Point mutations in a minibinder against a HicB-like antitoxin

The target was a bacterial protein annotated as "HicB-like antitoxin of toxin-antitoxin system domain-containing protein".

Target sequence: MKYLTLIEKTGTGYSAYSPDLAGCVSTGSTIEEVTANMEEAIQFHLEGLKLEGYEIPEPKTTSIYIEALV

Starting minibinder sequence: GVDAKFKVRMVGRRFRVGVEFEFRGVLETEVVMAKNSREAARKLREMSRDNGVYDPRLVQLLLEEVRRVVDEVARAN

Folding the sequences together gives this model.
Amino acid sequence: MKYLTLIEKTGTGYSAYSPDLAGCVSTGSTIEEVTANMEEAIQFHLEGLKLEGYEIPEPKTTSIYIEALV
Amino acid sequence: GVDAKFKVRMVGRRFRVGVEFEFRGVLETEVVMAKNSREAARKLREMSRDNGVYDPRLVQLLLEEVRRVVDEVARAN
């Protein structure tokens, strides 16, 4: 199961989240680090949802790039 | 529930710290890197503030527990 993950540059590095997983985030000083941390965060989050009896959100978000004329 | 969960392991000379708790109907999960228990607590405080977790008793309990868990992992290695 694949969740779209978005990475934002921050003042001290990077943060990551998924539009389909409310409340699940990670941070890291590099893209590689934030990605590894987000992999852990997603697994931790899904385990927590199961233990609490919540439905697992389906990955339903897609992204595209749209060219803007500037 | 309101139970907090922590997953902590050493990665090199740092700790990968996962924190998870329910607040106002949302399961909040964050994973960060920290060099020691003090930094882990600082990053958890920032997460709490950024996510609007303004229950000072809950925040204090989270900070105390993350320090304990990180220190325990440090002693085991």

All structures and binding outcomes here came from computed models of the complex, not from measurements.

1. As for M33N, the binder ended up with far worse predicted binding than the starting design. M33, on the binder's third strand, had rested against E33 and N37 of the target's helix. With asparagine there, the binder could not be placed reliably on the target, so there were no new contacts to read. The shorter, polar side chain probably could not cover the same patch, and M33 stayed.

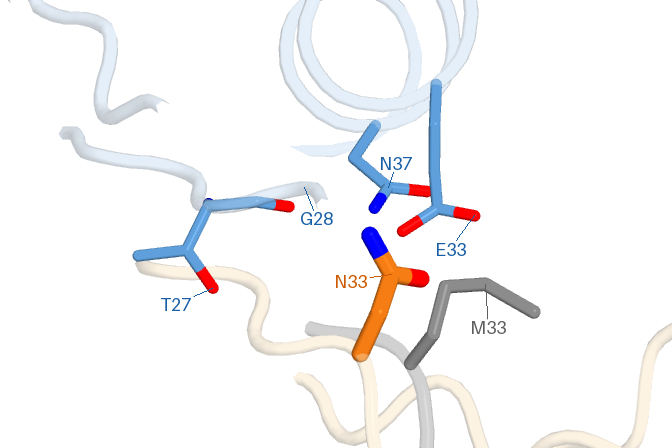
M33N laid onto the earlier design's pose, with the old side chain in gray, the new one in orange and target residues T27, G28, E33 and N37 in blue. The close-ups each come from a single predicted structure, whose polar contacts are dashed; the description keeps to bonds found in a majority of the models.

2. In the E20R mutant, predicted recognition of the target improved over the running best. On the second strand, the glutamate had touched target F44 and hydrogen bonded to the backbone of target H45. Arginine lay along target F44 and G48, hydrogen bonded to the F44 backbone and formed a salt bridge with target E47, which binder K7 gave up. Replacing a negative charge beside this acidic helix plausibly helped. E20R was carried forward.

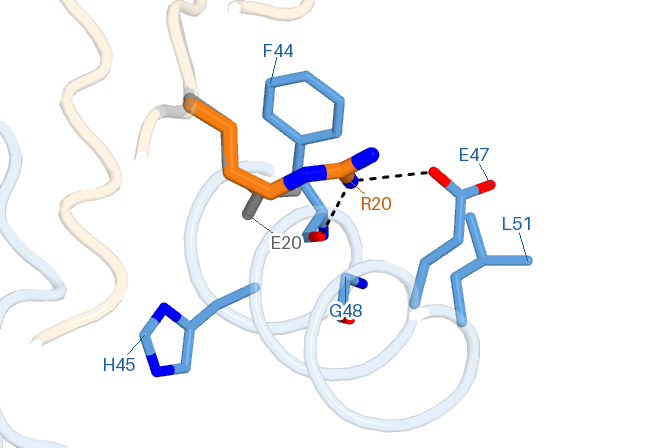
E20R with target residues F44, H45, E47, G48 and L51.

3. After L27W, the binder was expected to bind more loosely. Leucine on the third strand had nestled against target H45, G48 and L49, whereas tryptophan met L49 and E52. Binder E22 also lost its hydrogen bond to target Y54, though it no longer sat near the like charge of E52. The indole was probably too bulky for the leucine's spot, and L27 was kept.

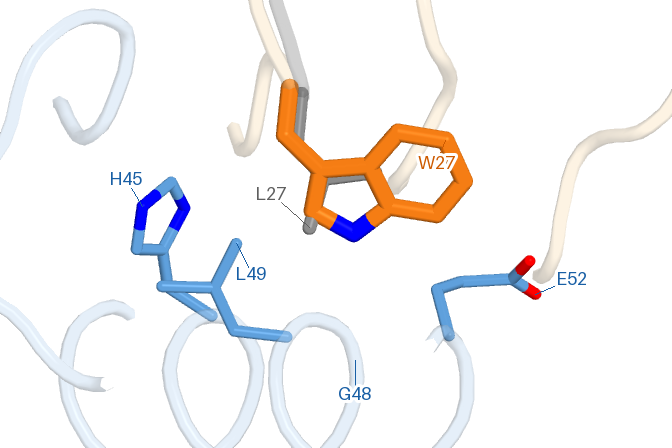
L27W beside target H45, G48, L49 and E52.

4. Modelling of V31S against the target placed it below the running best. This third-strand position kept its backbone hydrogen bonds to target V25 and T27, but the side chain traded contact with helix residues N37, E40 and A41 for S26 on the target's strand. Binder K5 and T29 also lost touch with target F44. Serine seemed too small and polar to fill the space between strand and helix, so valine remained.

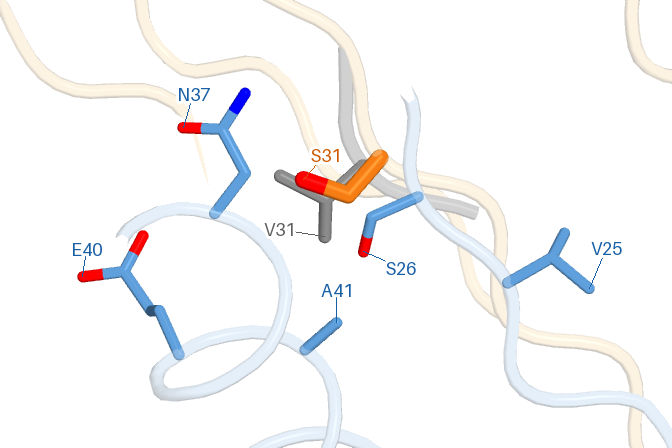
V31S among target V25, S26, N37, E40 and A41.

5. R16T gave a binder predicted to bind far more weakly than the running best. From the second strand, arginine had hydrogen bonded to target N37 and leaned on target E40, forming a salt bridge with it. Threonine offered only a hydrogen bond to E40, and binder M33 came away from N37 as well. Both reach and positive charge appeared to matter here, and the mutation was dropped.

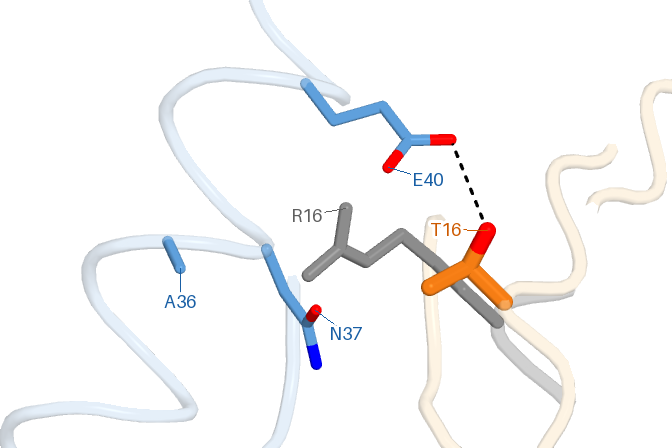
R16T with target A36, N37 and E40.

6. As for E28S, the binder ended up binding about as well as before in the prediction. Glutamate and serine at this third-strand position each only grazed G23 in a target loop, so there was presumably little to lose or gain by shortening the side chain and removing its charge. The running best kept E28.

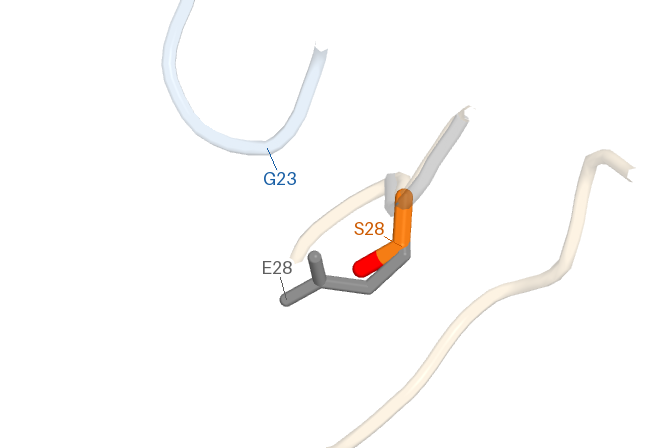
E28S near target G23.

7. In the V31H mutant, computed recognition of the target was far poorer than in the running best. Backbone pairing with target V25 and T27 survived, as did contact with target E40 and A41. Histidine lost target N37 and picked up S26 and F44, while binder K5 lost its contact with F44. Despite its wider reach, a larger, polar ring probably fitted badly where the compact valine had sat. It was not kept.

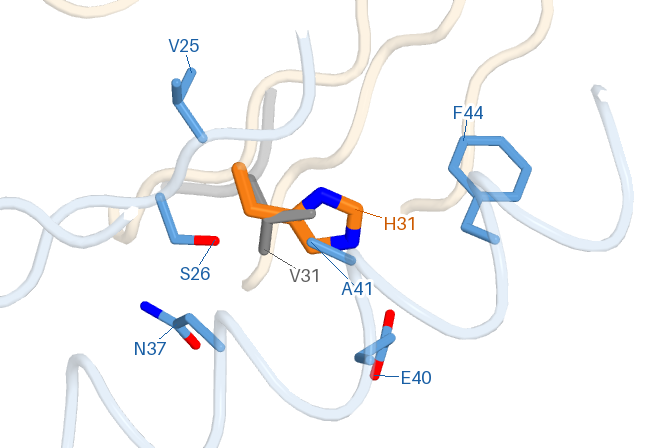
V31H among target V25, S26, N37, E40, A41 and F44.

8. After R20Y, the modelled binder held the target more loosely. Tyrosine still lay against target F44 and G48, but lacked arginine's salt bridge to E47 and hydrogen bond to the F44 backbone. Elsewhere, binder E22 gained packing against target Y54 and binder K5 parted from F44. The lost interactions apparently went without adequate compensation in this mutant, and R20 stayed.

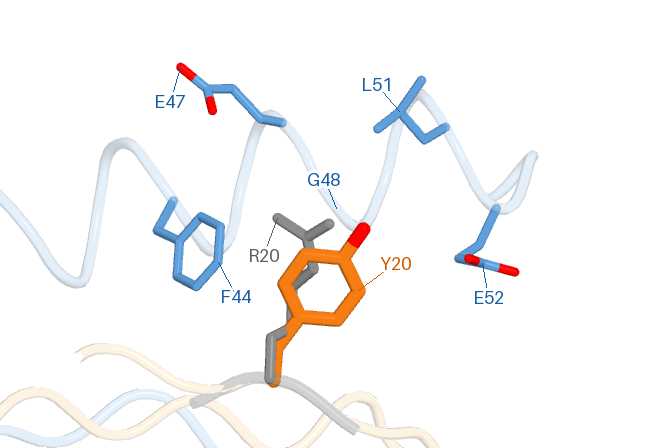
R20Y beside target F44, E47, G48, L51 and E52.

9. The prediction for V31N placed it far below the running best. Asparagine preserved the backbone pairing with target V25 and T27, touched target S26 and A41, and hydrogen bonded to the backbone of target N37. Valine's packing against N37 and E40 was gone. Burying an amide means stripping water from it, and the new hydrogen bond probably did not repay that cost. Valine was retained.

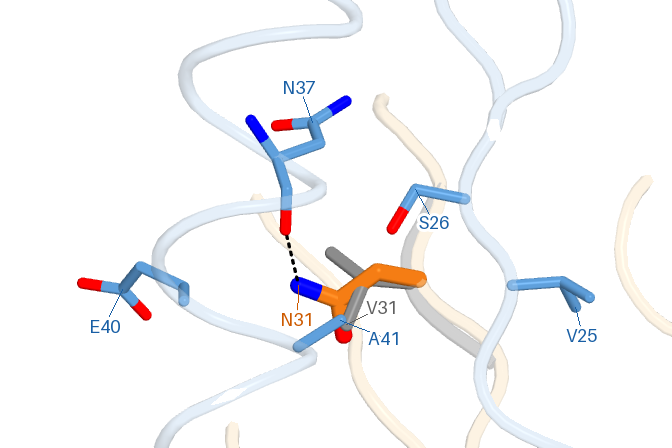
V31N with target V25, S26, N37, E40 and A41.

10. V26F gave a binder expected to bind about as strongly as the running best. Valine on the third strand had only brushed the target loop at A22 and G23, and phenylalanine found no consistent contact with the target. Extra hydrophobic surface seemed to be of no use without something to rest against, and the mutation was not carried forward.

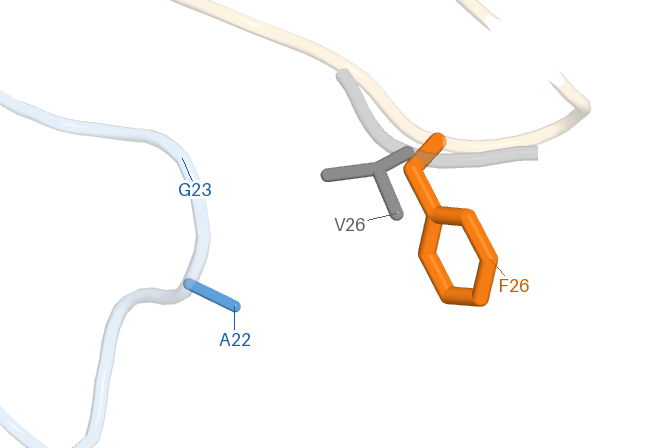
V26F near target A22 and G23.

11. As for R14K, predicted binding ended up about where it had been. Arginine on the second strand had formed a salt bridge with target E33, while lysine made only glancing contact with it. Either that bridge contributed little, or a positive charge in the neighborhood was enough; this mutant could not tell the two apart. R14 stayed.

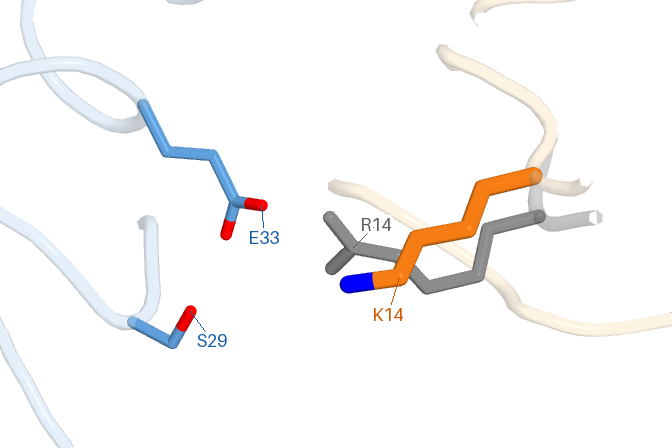
R14K with target S29 and E33.

12. In the L27Y mutant, modelled recognition was poorer than in the running best. Tyrosine kept contact with target G48 and reached target E52, even hydrogen bonding to it, but left H45 and L49 behind. Binder E22 was again relieved of its closeness to E52, without a net benefit. As with tryptophan, a large aromatic seemed to shift toward the end of the helix instead of settling where leucine had. L27 remained.

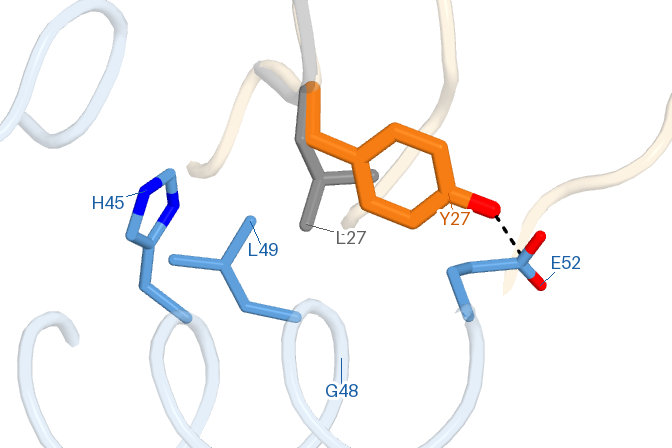
L27Y beside target H45, G48, L49 and E52.

13. After K7W, the binder was predicted to bind much more loosely. In the running best, this first-strand lysine lay against target E40 and F44 and formed a salt bridge with E40. Tryptophan touched the same residues without the charge pairing, while binder K5 lost F44 and binder V31 lost E40. The missing charge and the disturbance of neighboring packing may both have contributed. Lysine was kept.

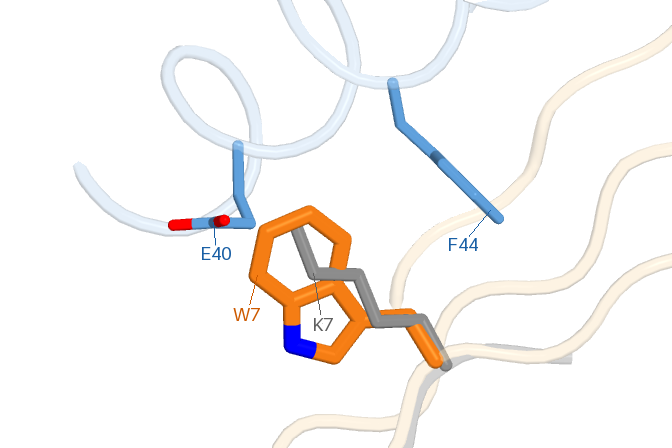
K7W with target E40 and F44.

14. Modelling of R20F against the target placed it about level with the running best. Like tyrosine, phenylalanine covered target F44 and G48 without arginine's polar bonds. This time, however, binder K5 gained contact with target L51 and a salt bridge to target E52, and binder V2 also met E52. Binder E22 moved away from E52 and lost its hydrogen bond to target Y54, and binder L27 lost target H45. The gains may have offset the losses, suggesting that the bridge to target E47 was replaceable. R20 stayed in the running best.

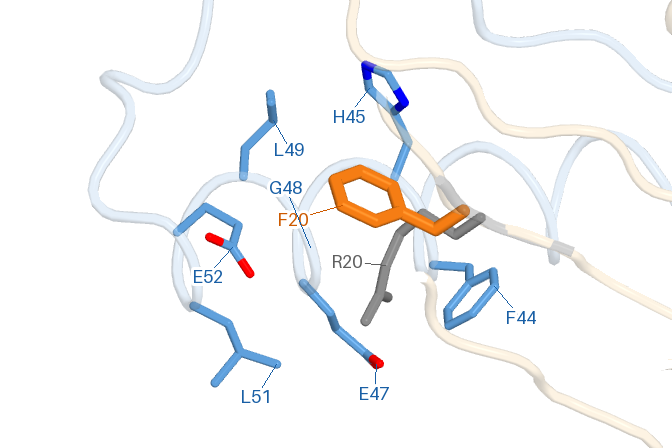
R20F among target F44, H45, E47, G48, L49, L51 and E52.

15. L27I gave a binder computed to bind about as strongly as the running best. Isoleucine held on to target H45 and L49 and exchanged G48 for Y54. Both aromatics had let go of H45, so the comparison suggested that a medium-sized aliphatic side chain suited this site, with some freedom in its branching. Leucine was retained.

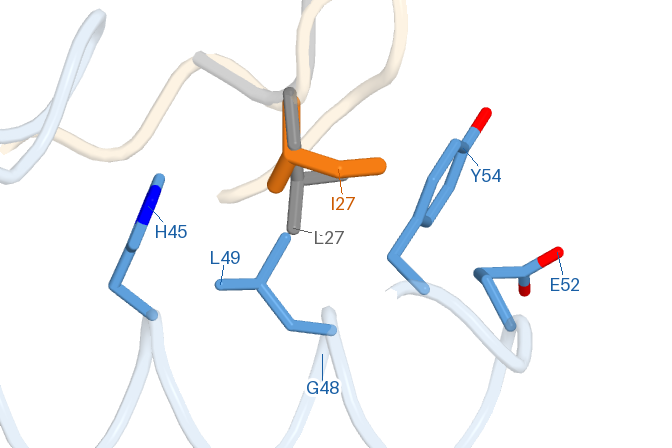
L27I beside target H45, G48, L49, E52 and Y54.

16. As for M33Y, the binder ended up binding far worse in the prediction. Tyrosine sat against target E33 and N37 just as methionine had, so the contacts did not explain the drop. Taken with M33N, it hinted that a slim, flexible, nonpolar chain fitted here better than either a short amide or a rigid ring. M33 stayed.

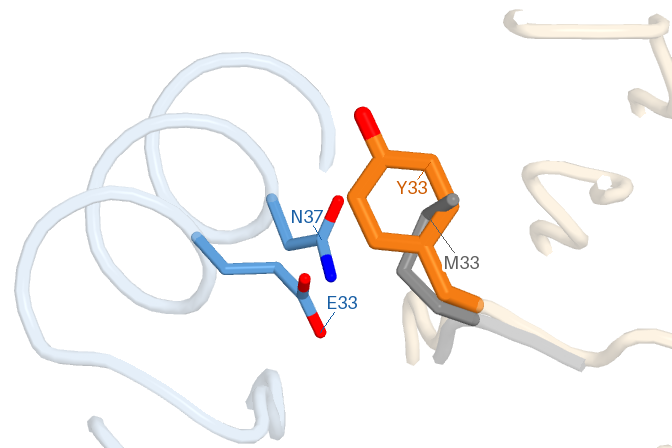
M33Y with target E33 and N37.

17. In the V32Y mutant, predicted recognition of the target improved over the running best. Valine and tyrosine at this third-strand position both merely skimmed target T27 and N37, and no contacts were gained or lost elsewhere, which left the improvement unexplained. V32Y was carried forward alongside E20R.

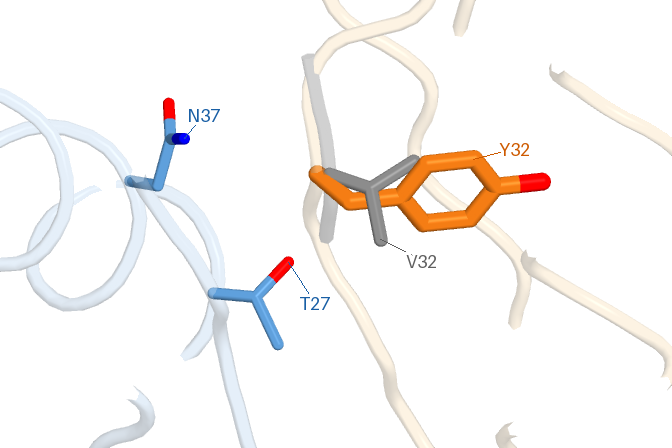
V32Y near target T27 and N37.

18. After E30F, the binder was expected to bind tighter than the running best, E20R/V32Y. Glutamate on the third strand had rested against target V25, whereas phenylalanine made only light contact with G23 and V25. The new packing appeared elsewhere: binder V26 met target A22, and M47 on the binder's first helix met target V25 and T27. The benefit may therefore have been indirect, with a nonpolar ring in place of a charge letting nearby residues settle against the target's strand. E30F was kept.

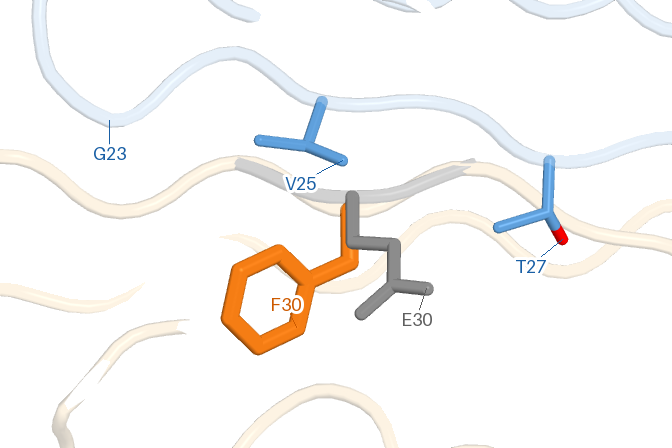
E30F with target G23, V25 and T27.

The best design overall was E20R/E30F/V32Y. Its predicted binding was far better than that of the starting design, and its interface was modelled with confidence.

Final sequence: GVDAKFKVRMVGRRFRVGVRFEFRGVLETFVYMAKNSREAARKLREMSRDNGVYDPRLVQLLLEEVRRVVDEVARAN

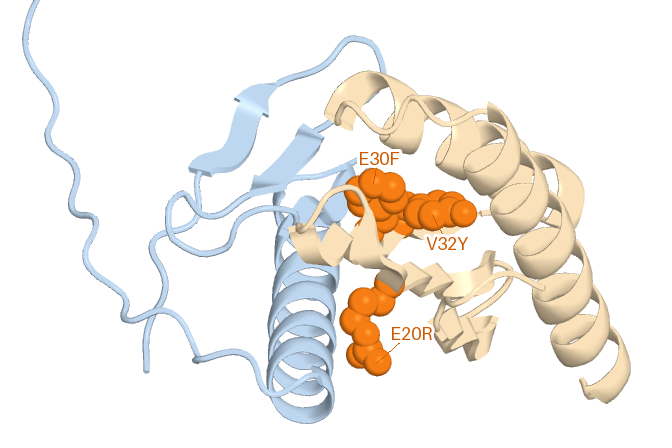
The whole final complex, with the target in pale blue, the binder in pale orange and the side chains changed by E20R/E30F/V32Y as orange spheres.

Against this target, the predictions favored a binder that paired a strand with the target's strand and covered the adjacent helix with closely fitting side chains. Binder T29 and V31 supplied the backbone hydrogen bonds to target G23, V25 and T27. T29, which was never varied, also touched target A41, F44 and H45 and hydrogen bonded to H45. Along that binder strand, the models preferred a compact valine at 31, methionine at 33, and leucine or isoleucine at 27.

Facing the acidic residues of the target's helix, the predictions favored long, positively charged side chains: binder K7 and R16 around target E40, and binder R20 across target F44 and E47. Phenylalanine did about as well at 20, and lysine could stand in for arginine at 14. Aromatics were favored at binder positions 30 and 32, although they made little direct contact, while the mutations tried at 26 and 28 made no clear difference.

The changes to avoid, according to the models, were polar replacements for binder V31, asparagine or tyrosine at 33, large aromatics at 27, glutamate or tyrosine at 20, and giving up the charged side chains at 7 and 16 for a bulky or a short neutral one.